Biochemist: The target is a bacterial four helix bundle protein: MNSVAYDKAFSFALDIIELYKNLTLKKREYVLSKQILRSGTSIGANIKEGINGQSKKDFLSKISIALKEAEETEYWIELLRYSNYIDDKTSSLLLENCKEIIKILVTTIKTTKMNLKL

The starting binder is a nanobody, numbered sequentially along its chain: QVQLQESGGGLVQAGGSLRLSCVASGRSISEDVMVWFRQAPGKERKFVAAIIGGDTIYAESVKGRFTISRDNAKNTVHLQMNSLKPEDTAVYYCHSRDLSDRRRYWGKGTQVTVSS

Predicted structure:
């Protein structure tokens, strides 16, 4: 894994933390905000664990978890938009960034599986 | 095969009540995110309410009037709709998101018509 996926996931986590602050402080929303904070910050954490792992199989496992967290985060963004807690501009920007991370993780998994002959 | 089946729709006068049910088959929905959406003719599908574990979320337009609940023993989610308004007229869809396998499921919908 190169640092591009981690750098993007880290920047995204900062955006999620800022979103969390706005939802809890300005909207007094505590259900979806809690969910998105956990999943959105877990993406980078799992990528980091994969990079620091001892084997390609451990890396694949951690990147697969990161992908699951990113897809869950995408779902929370959609629910926040549909429930009108965030506007279409904010949701579109977050979704764009989240989908970019998902694409990188999917490609990374595919490449890693090929290198492991899976 | 996973299926969601809504029921309980119909015609009701403004101010009346209806209770929608969504029965799942083919898997347990006890750990799913369960959501009600509605769609008026020619409009986009809109969020109504969600239940996530024991937590609930409501669209502002239905807060205080609608209640989402889950009956895990019957593998069913309900939407109790009180103080109905003509603006609530729509097809109501049950939706589930399986957090374990990342799949999303939709019911076929049930029509709710509120006359003035």

Structural biologist: All structures and binding effects here are computed predictions, untested by experiment.

Biochemist: What happens to binding with leucine in place of the binder's Ile52, isoleucine in place of Thr56 and aspartate in place of Ile57?

Structural biologist: Predicted binding falls sharply, with no reliable pose. In the parent's CDR2, Ile52 rests against target Trp76, Thr56 grazes target Val31, and Ile57 meets target Val31 and Leu32. A charge on that hydrophobic pair is plausibly costly.

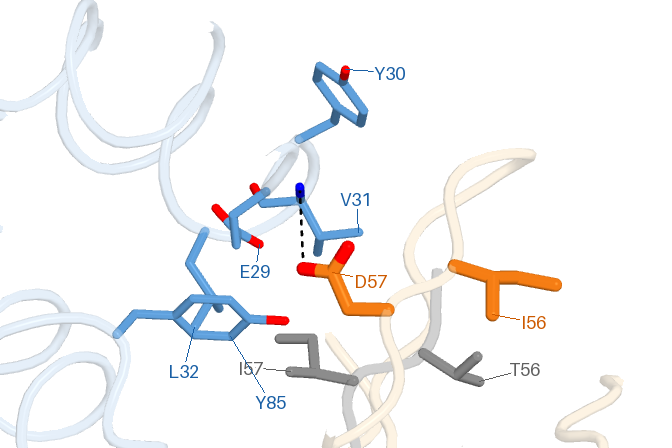
Aspartate in place of binder Ile57 and isoleucine in place of Thr56, old side chains gray and new orange, with target Val31 and Leu32 in blue. The close-ups each come from a single predicted structure, whose polar contacts are dashed; the discussion ignores those that don't recur across predictions.

Biochemist: Do methionine in place of Thr56 and valine in place of Arg97 strengthen binding?

Structural biologist: No, modelled binding roughly matches the parent, which stays. Met56 makes no steady contact, while Val97 in CDR3 keeps arginine's contact with target Tyr75 and adds Trp76. The binder shifts, its Ile52 gaining target Val31 and Leu32 as its Val33 loses target Tyr75 and Trp76, so gains and losses may cancel.

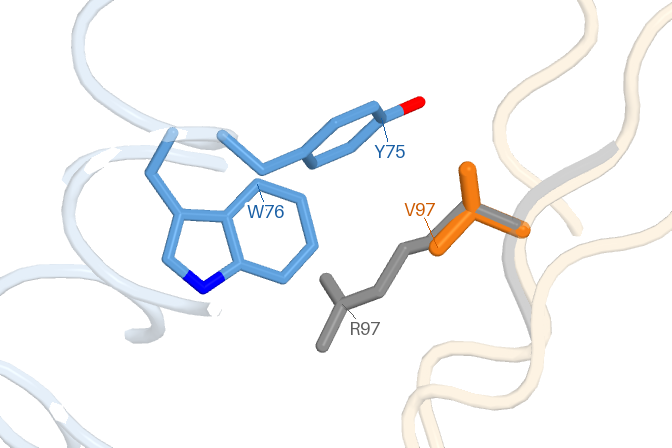
Valine in place of binder Arg97 beside target Tyr75 and Trp76, with the parent overlaid on the new pose.

Biochemist: Tell me what methionine in place of Ile57 and serine in place of Arg97 do to the interaction.

Structural biologist: They are predicted to loosen it greatly, leaving no dependable pose. Flexible methionine may fit target Val31 and Leu32 poorly, and serine is probably too short to cover target Tyr75.

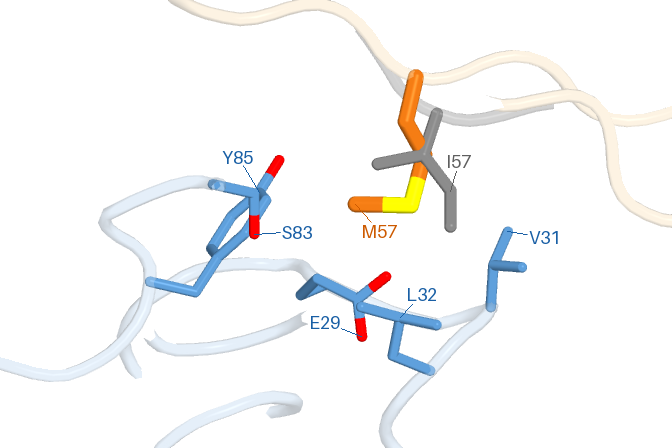
Methionine in place of binder Ile57, near target Val31 and Leu32.

Biochemist: Would isoleucine in place of Val33, phenylalanine in place of Ile57 and serine in place of Arg102 compromise the binder's hold?

Structural biologist: Yes, severely in the model, and its placement becomes uncertain. Extra bulk may crowd target Tyr75 and Trp76 at position 33, or target Val31 and Leu32 at position 57. Serine also gives up Arg102's salt bridge to target Glu71.

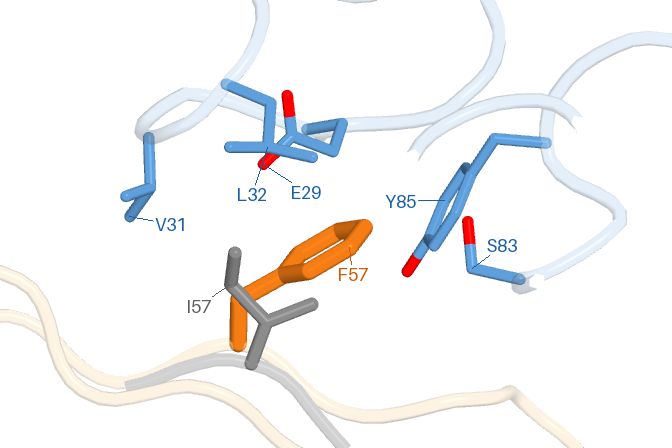
Phenylalanine in place of binder Ile57, near target Val31 and Leu32.

Biochemist: Are proline in place of Asp55 and alanine in place of Ile57 likely to hurt?

Structural biologist: Yes, a large loss is predicted, without a convincing pose. Proline cannot reproduce Asp55's salt bridge to target Lys34 and may distort CDR2, while alanine offers target Val31 and Leu32 little surface.

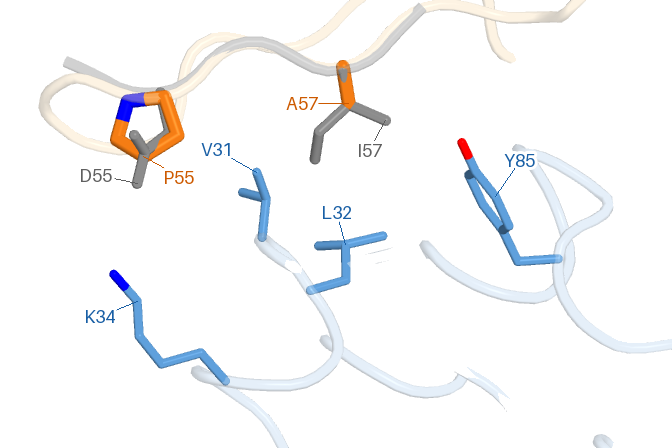
Proline in place of binder Asp55 and alanine in place of Ile57, overlaid on the parent's pose near target Val31, Leu32 and Lys34.

Biochemist: What happens with valine in place of Ile57 and alanine in place of Arg102?

Structural biologist: Predicted binding goes up, and this variant becomes the parent. Valine, beta-branched like isoleucine, still nestles against target Val31 and Leu32. Ala102 has no steady contact here, so the salt bridge to target Glu71 appears dispensable. The contacts don't explain the gain itself.

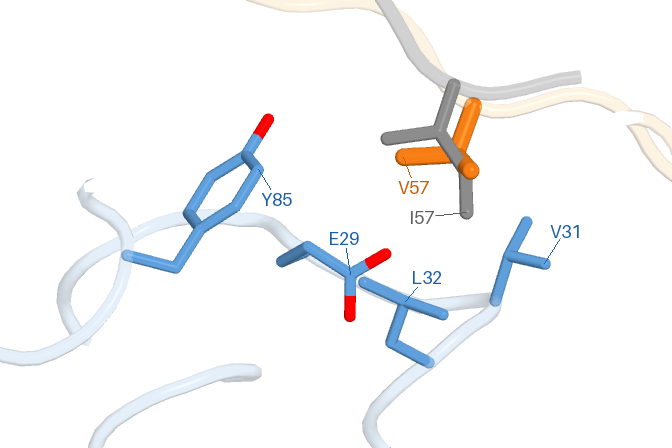
Valine in place of binder Ile57, near target Val31 and Leu32.

Biochemist: Do glycine in place of Val35, leucine in place of Val57 and tyrosine in place of His95 bring stronger binding?

Structural biologist: No, computed binding weakens greatly and no clear pose emerges. Glycine removes the side chain touching target Leu79, leucine changes the shape facing target Val31 and Leu32, and tyrosine may disrupt His95's hydrogen bond to target Tyr75. Any could be responsible.

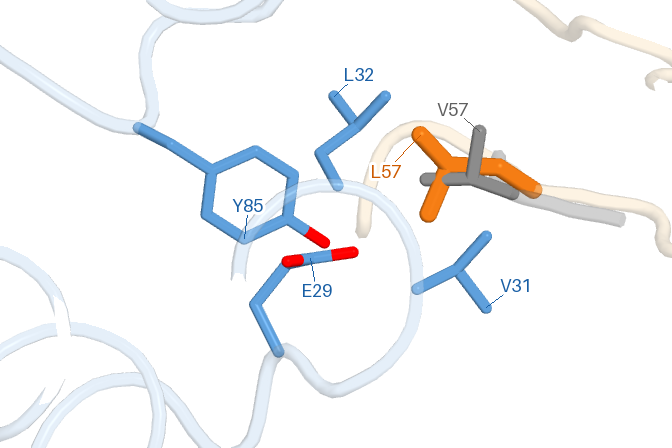
Leucine in place of binder Val57, near target Val31 and Leu32.

Biochemist: Say what phenylalanine in place of Ile52 and serine in place of Arg97 do.

Structural biologist: The modelled interaction loosens drastically, with no trustworthy pose. In this parent, Ile52 lies against target Gln35 and Trp76, where a ring may not fit. Serine again probably leaves target Tyr75 less covered.

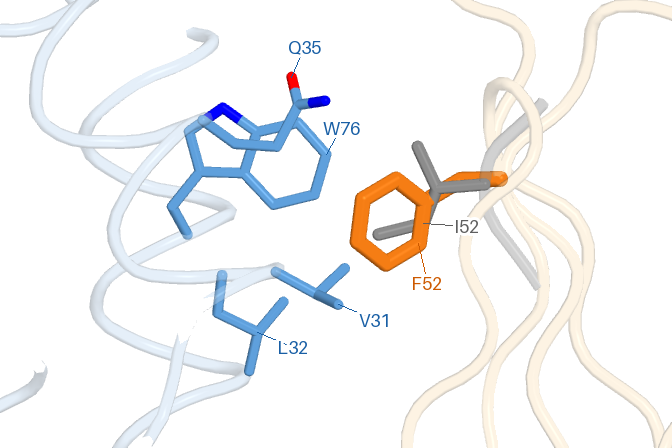
Phenylalanine in place of binder Ile52, overlaid on the parent's pose near target Gln35 and Trp76.

Biochemist: Would threonine in place of Ile52, glutamate in place of Val57 and tyrosine in place of Leu99 compromise the hold?

Structural biologist: Yes, the expected hold is far weaker and the pose unresolved. Leu99 only brushes target Lys68, so I suspect the other mutations, which bring polar groups to target Trp76, Val31 and Leu32.

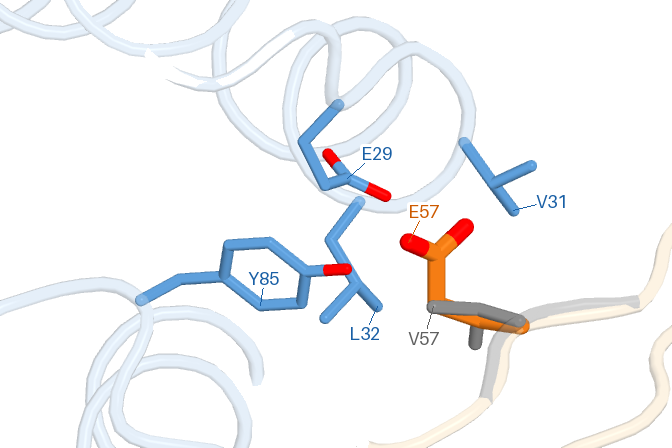
Glutamate in place of binder Val57, overlaid on the parent's pose near target Glu29, Val31 and Leu32.

Biochemist: Are leucine in place of Thr56, asparagine in place of Val57 and phenylalanine in place of Tyr58 likely to hurt?

Structural biologist: Yes, predicted binding suffers badly, with no settled pose. Thr56 and Tyr58 merely skim target Val31 and Tyr85, respectively. The likelier cause is polar asparagine facing hydrophobic target Val31 and Leu32.

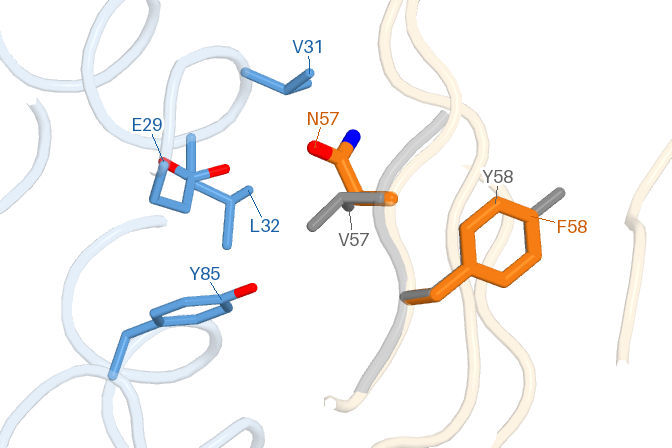
Asparagine in place of binder Val57 and phenylalanine in place of Tyr58, overlaid on the parent's pose near target Val31, Leu32 and Tyr85.

Biochemist: What happens with tyrosine in place of His95 and arginine in place of Leu99?

Structural biologist: Computed binding drops steeply, and the binder cannot be placed reliably. His95 both presses against target Tyr75 and hydrogen-bonds to it, an arrangement the larger tyrosine may spoil. Leu99 has little contact to lose, though arginine's effect isn't isolated.

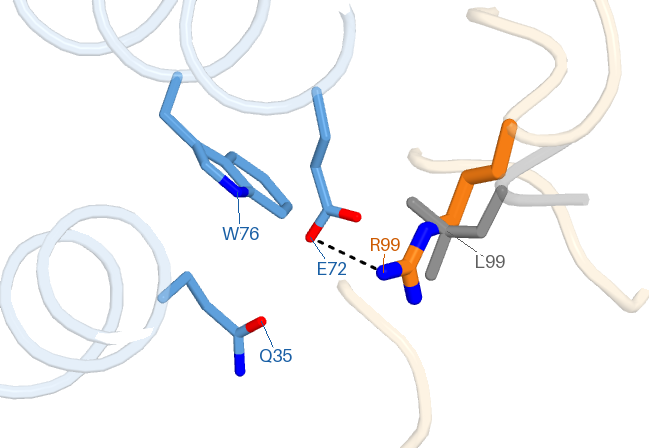
Arginine in place of binder Leu99, near target Gln35, Glu72 and Trp76.

Biochemist: Do phenylalanine in place of Tyr58, phenylalanine in place of Arg97 and glutamate in place of Ser100 strengthen binding?

Structural biologist: Yes, stronger binding is predicted, and all three carry forward. Phe97 contacts target Glu72 as well as Tyr75, and the binder's framework Phe47 picks up target Leu79. Phe58 has no steady contact, and Glu100, like serine, only grazes target Lys68. The broad ring at 97 may explain the gain, but the mutations aren't separated.

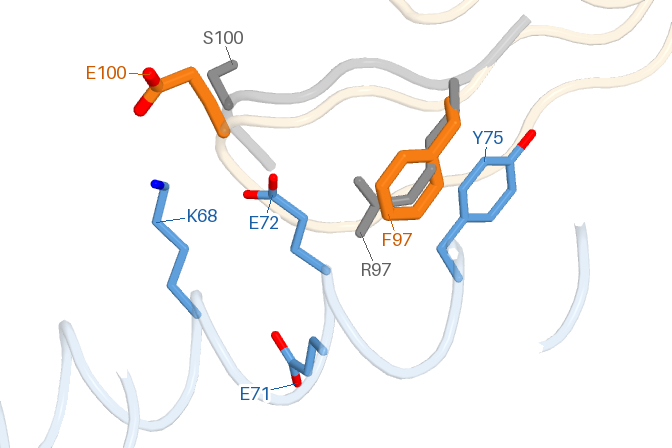
Phenylalanine in place of binder Arg97 and glutamate in place of Ser100, near target Lys68, Glu72 and Tyr75.

Biochemist: Tell me what leucine in place of Phe97 and isoleucine in place of Leu99 do.

Structural biologist: They greatly loosen the modelled interaction, leaving no credible pose. Both parent residues touch target Glu72, and Phe97 also covers target Tyr75. The replacements remain hydrophobic, which suggests that shape matters here.

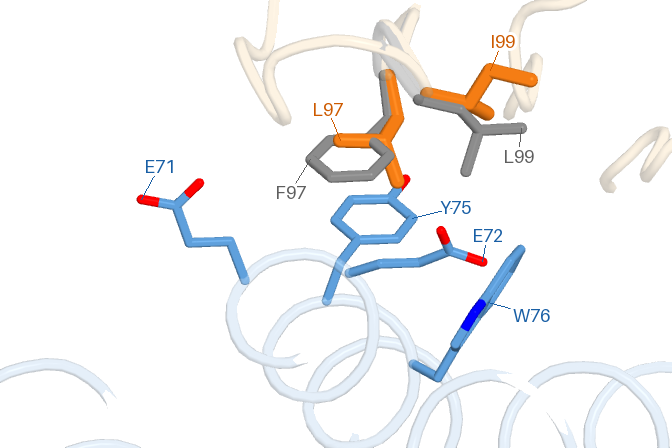
Leucine in place of binder Phe97 and isoleucine in place of Leu99, overlaid on the parent's pose near target Glu72 and Tyr75.

Biochemist: Would aspartate in place of Val35 and glycine in place of Thr56 compromise the hold?

Structural biologist: Yes, the predicted loss is large and the pose uncertain. Val35 in CDR1 sits against target Leu79, where burying a carboxylate is probably costly. Glycine sacrifices little contact with target Val31 but may make CDR2 floppier.

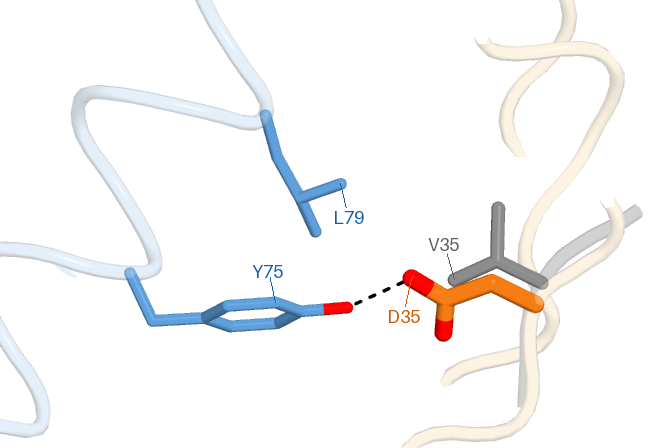
Aspartate in place of binder Val35, near target Tyr75 and Leu79.

Biochemist: Are leucine in place of Ile52 and phenylalanine in place of Leu99 likely to hurt?

Structural biologist: Yes, binding is expected to weaken. Leu52 retains target Gln35 and Trp76, and Phe99 keeps target Glu72 while adding Trp76. The contacts don't account for the decline, and an added contact evidently needn't mean a better fit.

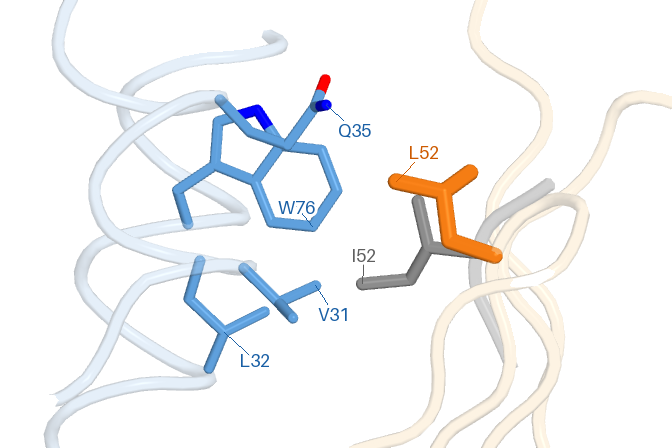
Leucine in place of binder Ile52, near target Gln35 and Trp76.

Biochemist: What happens with leucine in place of His95 and tyrosine in place of Glu100?

Structural biologist: Predicted binding plunges, with no well-defined pose. Leucine cannot make histidine's hydrogen bond to target Tyr75. Since Glu100 scarcely reaches target Lys68, losing His95 seems the likelier cause.

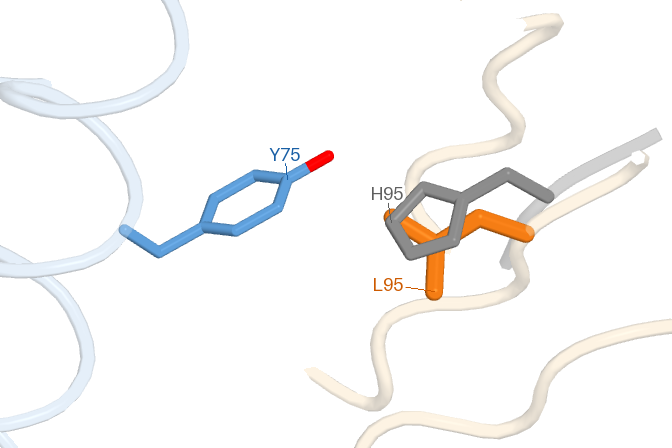
Leucine in place of binder His95, beside target Tyr75.

Biochemist: Do isoleucine in place of Phe97 and serine in place of Ala102 bring stronger binding?

Structural biologist: No, computed binding is far weaker. Ile97 keeps target Tyr75 but trades Glu72 for Trp76. Ala102 touches target Glu71 in this parent, whereas Ser102 hydrogen-bonds to target Glu72. The binder shifts and gains CDR2 contacts, but its Val33 and Val35 lose target Tyr75, Trp76 and Leu79, which may outweigh them.

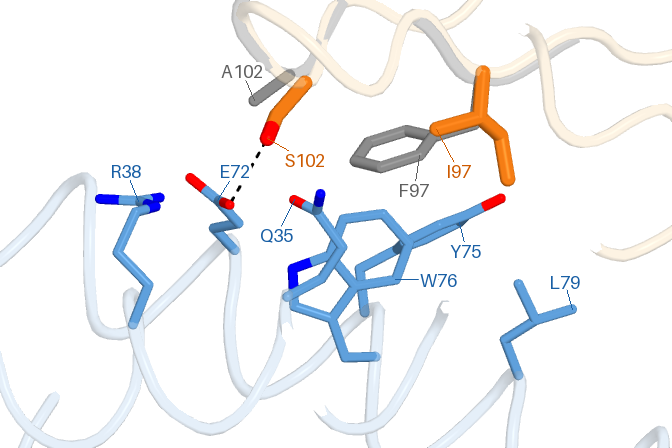
Isoleucine in place of binder Phe97 and serine in place of Ala102 near target Glu72, Tyr75 and Trp76, with the parent overlaid on the new pose.

Biochemist: Say what arginine in place of Leu99 and lysine in place of Arg104 do.

Structural biologist: They tighten the predicted interaction, and both are kept. Where leucine simply touches target Glu72, Arg99 forms a salt bridge with it and a hydrogen bond to target Gln35, perhaps outweighing repulsion from nearby target Arg38. Lys104 preserves the salt bridge to target Glu78 but loses contact with Tyr75. This suggests that tyrosine at 95 is the main liability in the earlier Arg99 variant, although the parents differ.

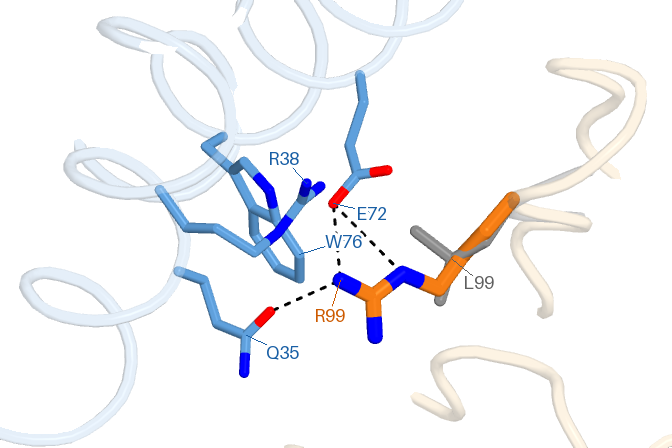
Arginine in place of binder Leu99, near target Gln35, Arg38 and Glu72.

Biochemist: Which design is best overall?

Structural biologist: That last variant, predicted to bind far better than the start, with a confidently modelled interface. It carries Val57, Phe58, Phe97, Arg99, Glu100, Ala102 and Lys104: QVQLQESGGGLVQAGGSLRLSCVASGRSISEDVMVWFRQAPGKERKFVAAIIGGDTVFAESVKGRFTISRDNAKNTVHLQMNSLKPEDTAVYYCHSFDREDARKYWGKGTQVTVSS

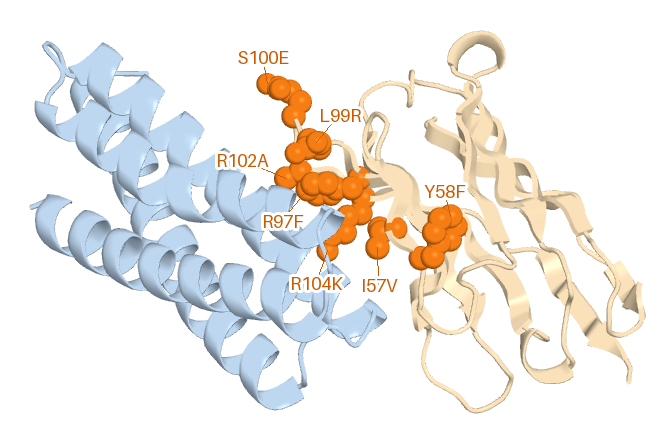
The whole final complex, target pale blue and binder pale orange, with side chains that differ from the start as orange spheres.

Biochemist: What does this target want from a binder?

Structural biologist: The predictions favor a closely fitted hydrophobic center. Binder Val33, Val35 and Ile52 cover target Tyr75, Trp76 and Leu79, while framework Phe37 and Phe47 meet target Tyr82. Against target Val31 and Leu32, they favor valine or isoleucine at 57, and against target Tyr75, a hydrogen-bonding histidine at 95 and phenylalanine at 97.

Around that center they favor complementary charges, with binder Asp55, Arg99, Glu100 and Lys104 pairing in the final model with target Lys34, Glu72, Lys68 and Glu78, respectively. They disfavor polar or bulkier residues at 35, 52 and 57, replacing His95, and serine at 97 or trading its ring for leucine or isoleucine. Because every variant combines mutations, each single-position preference remains an inference.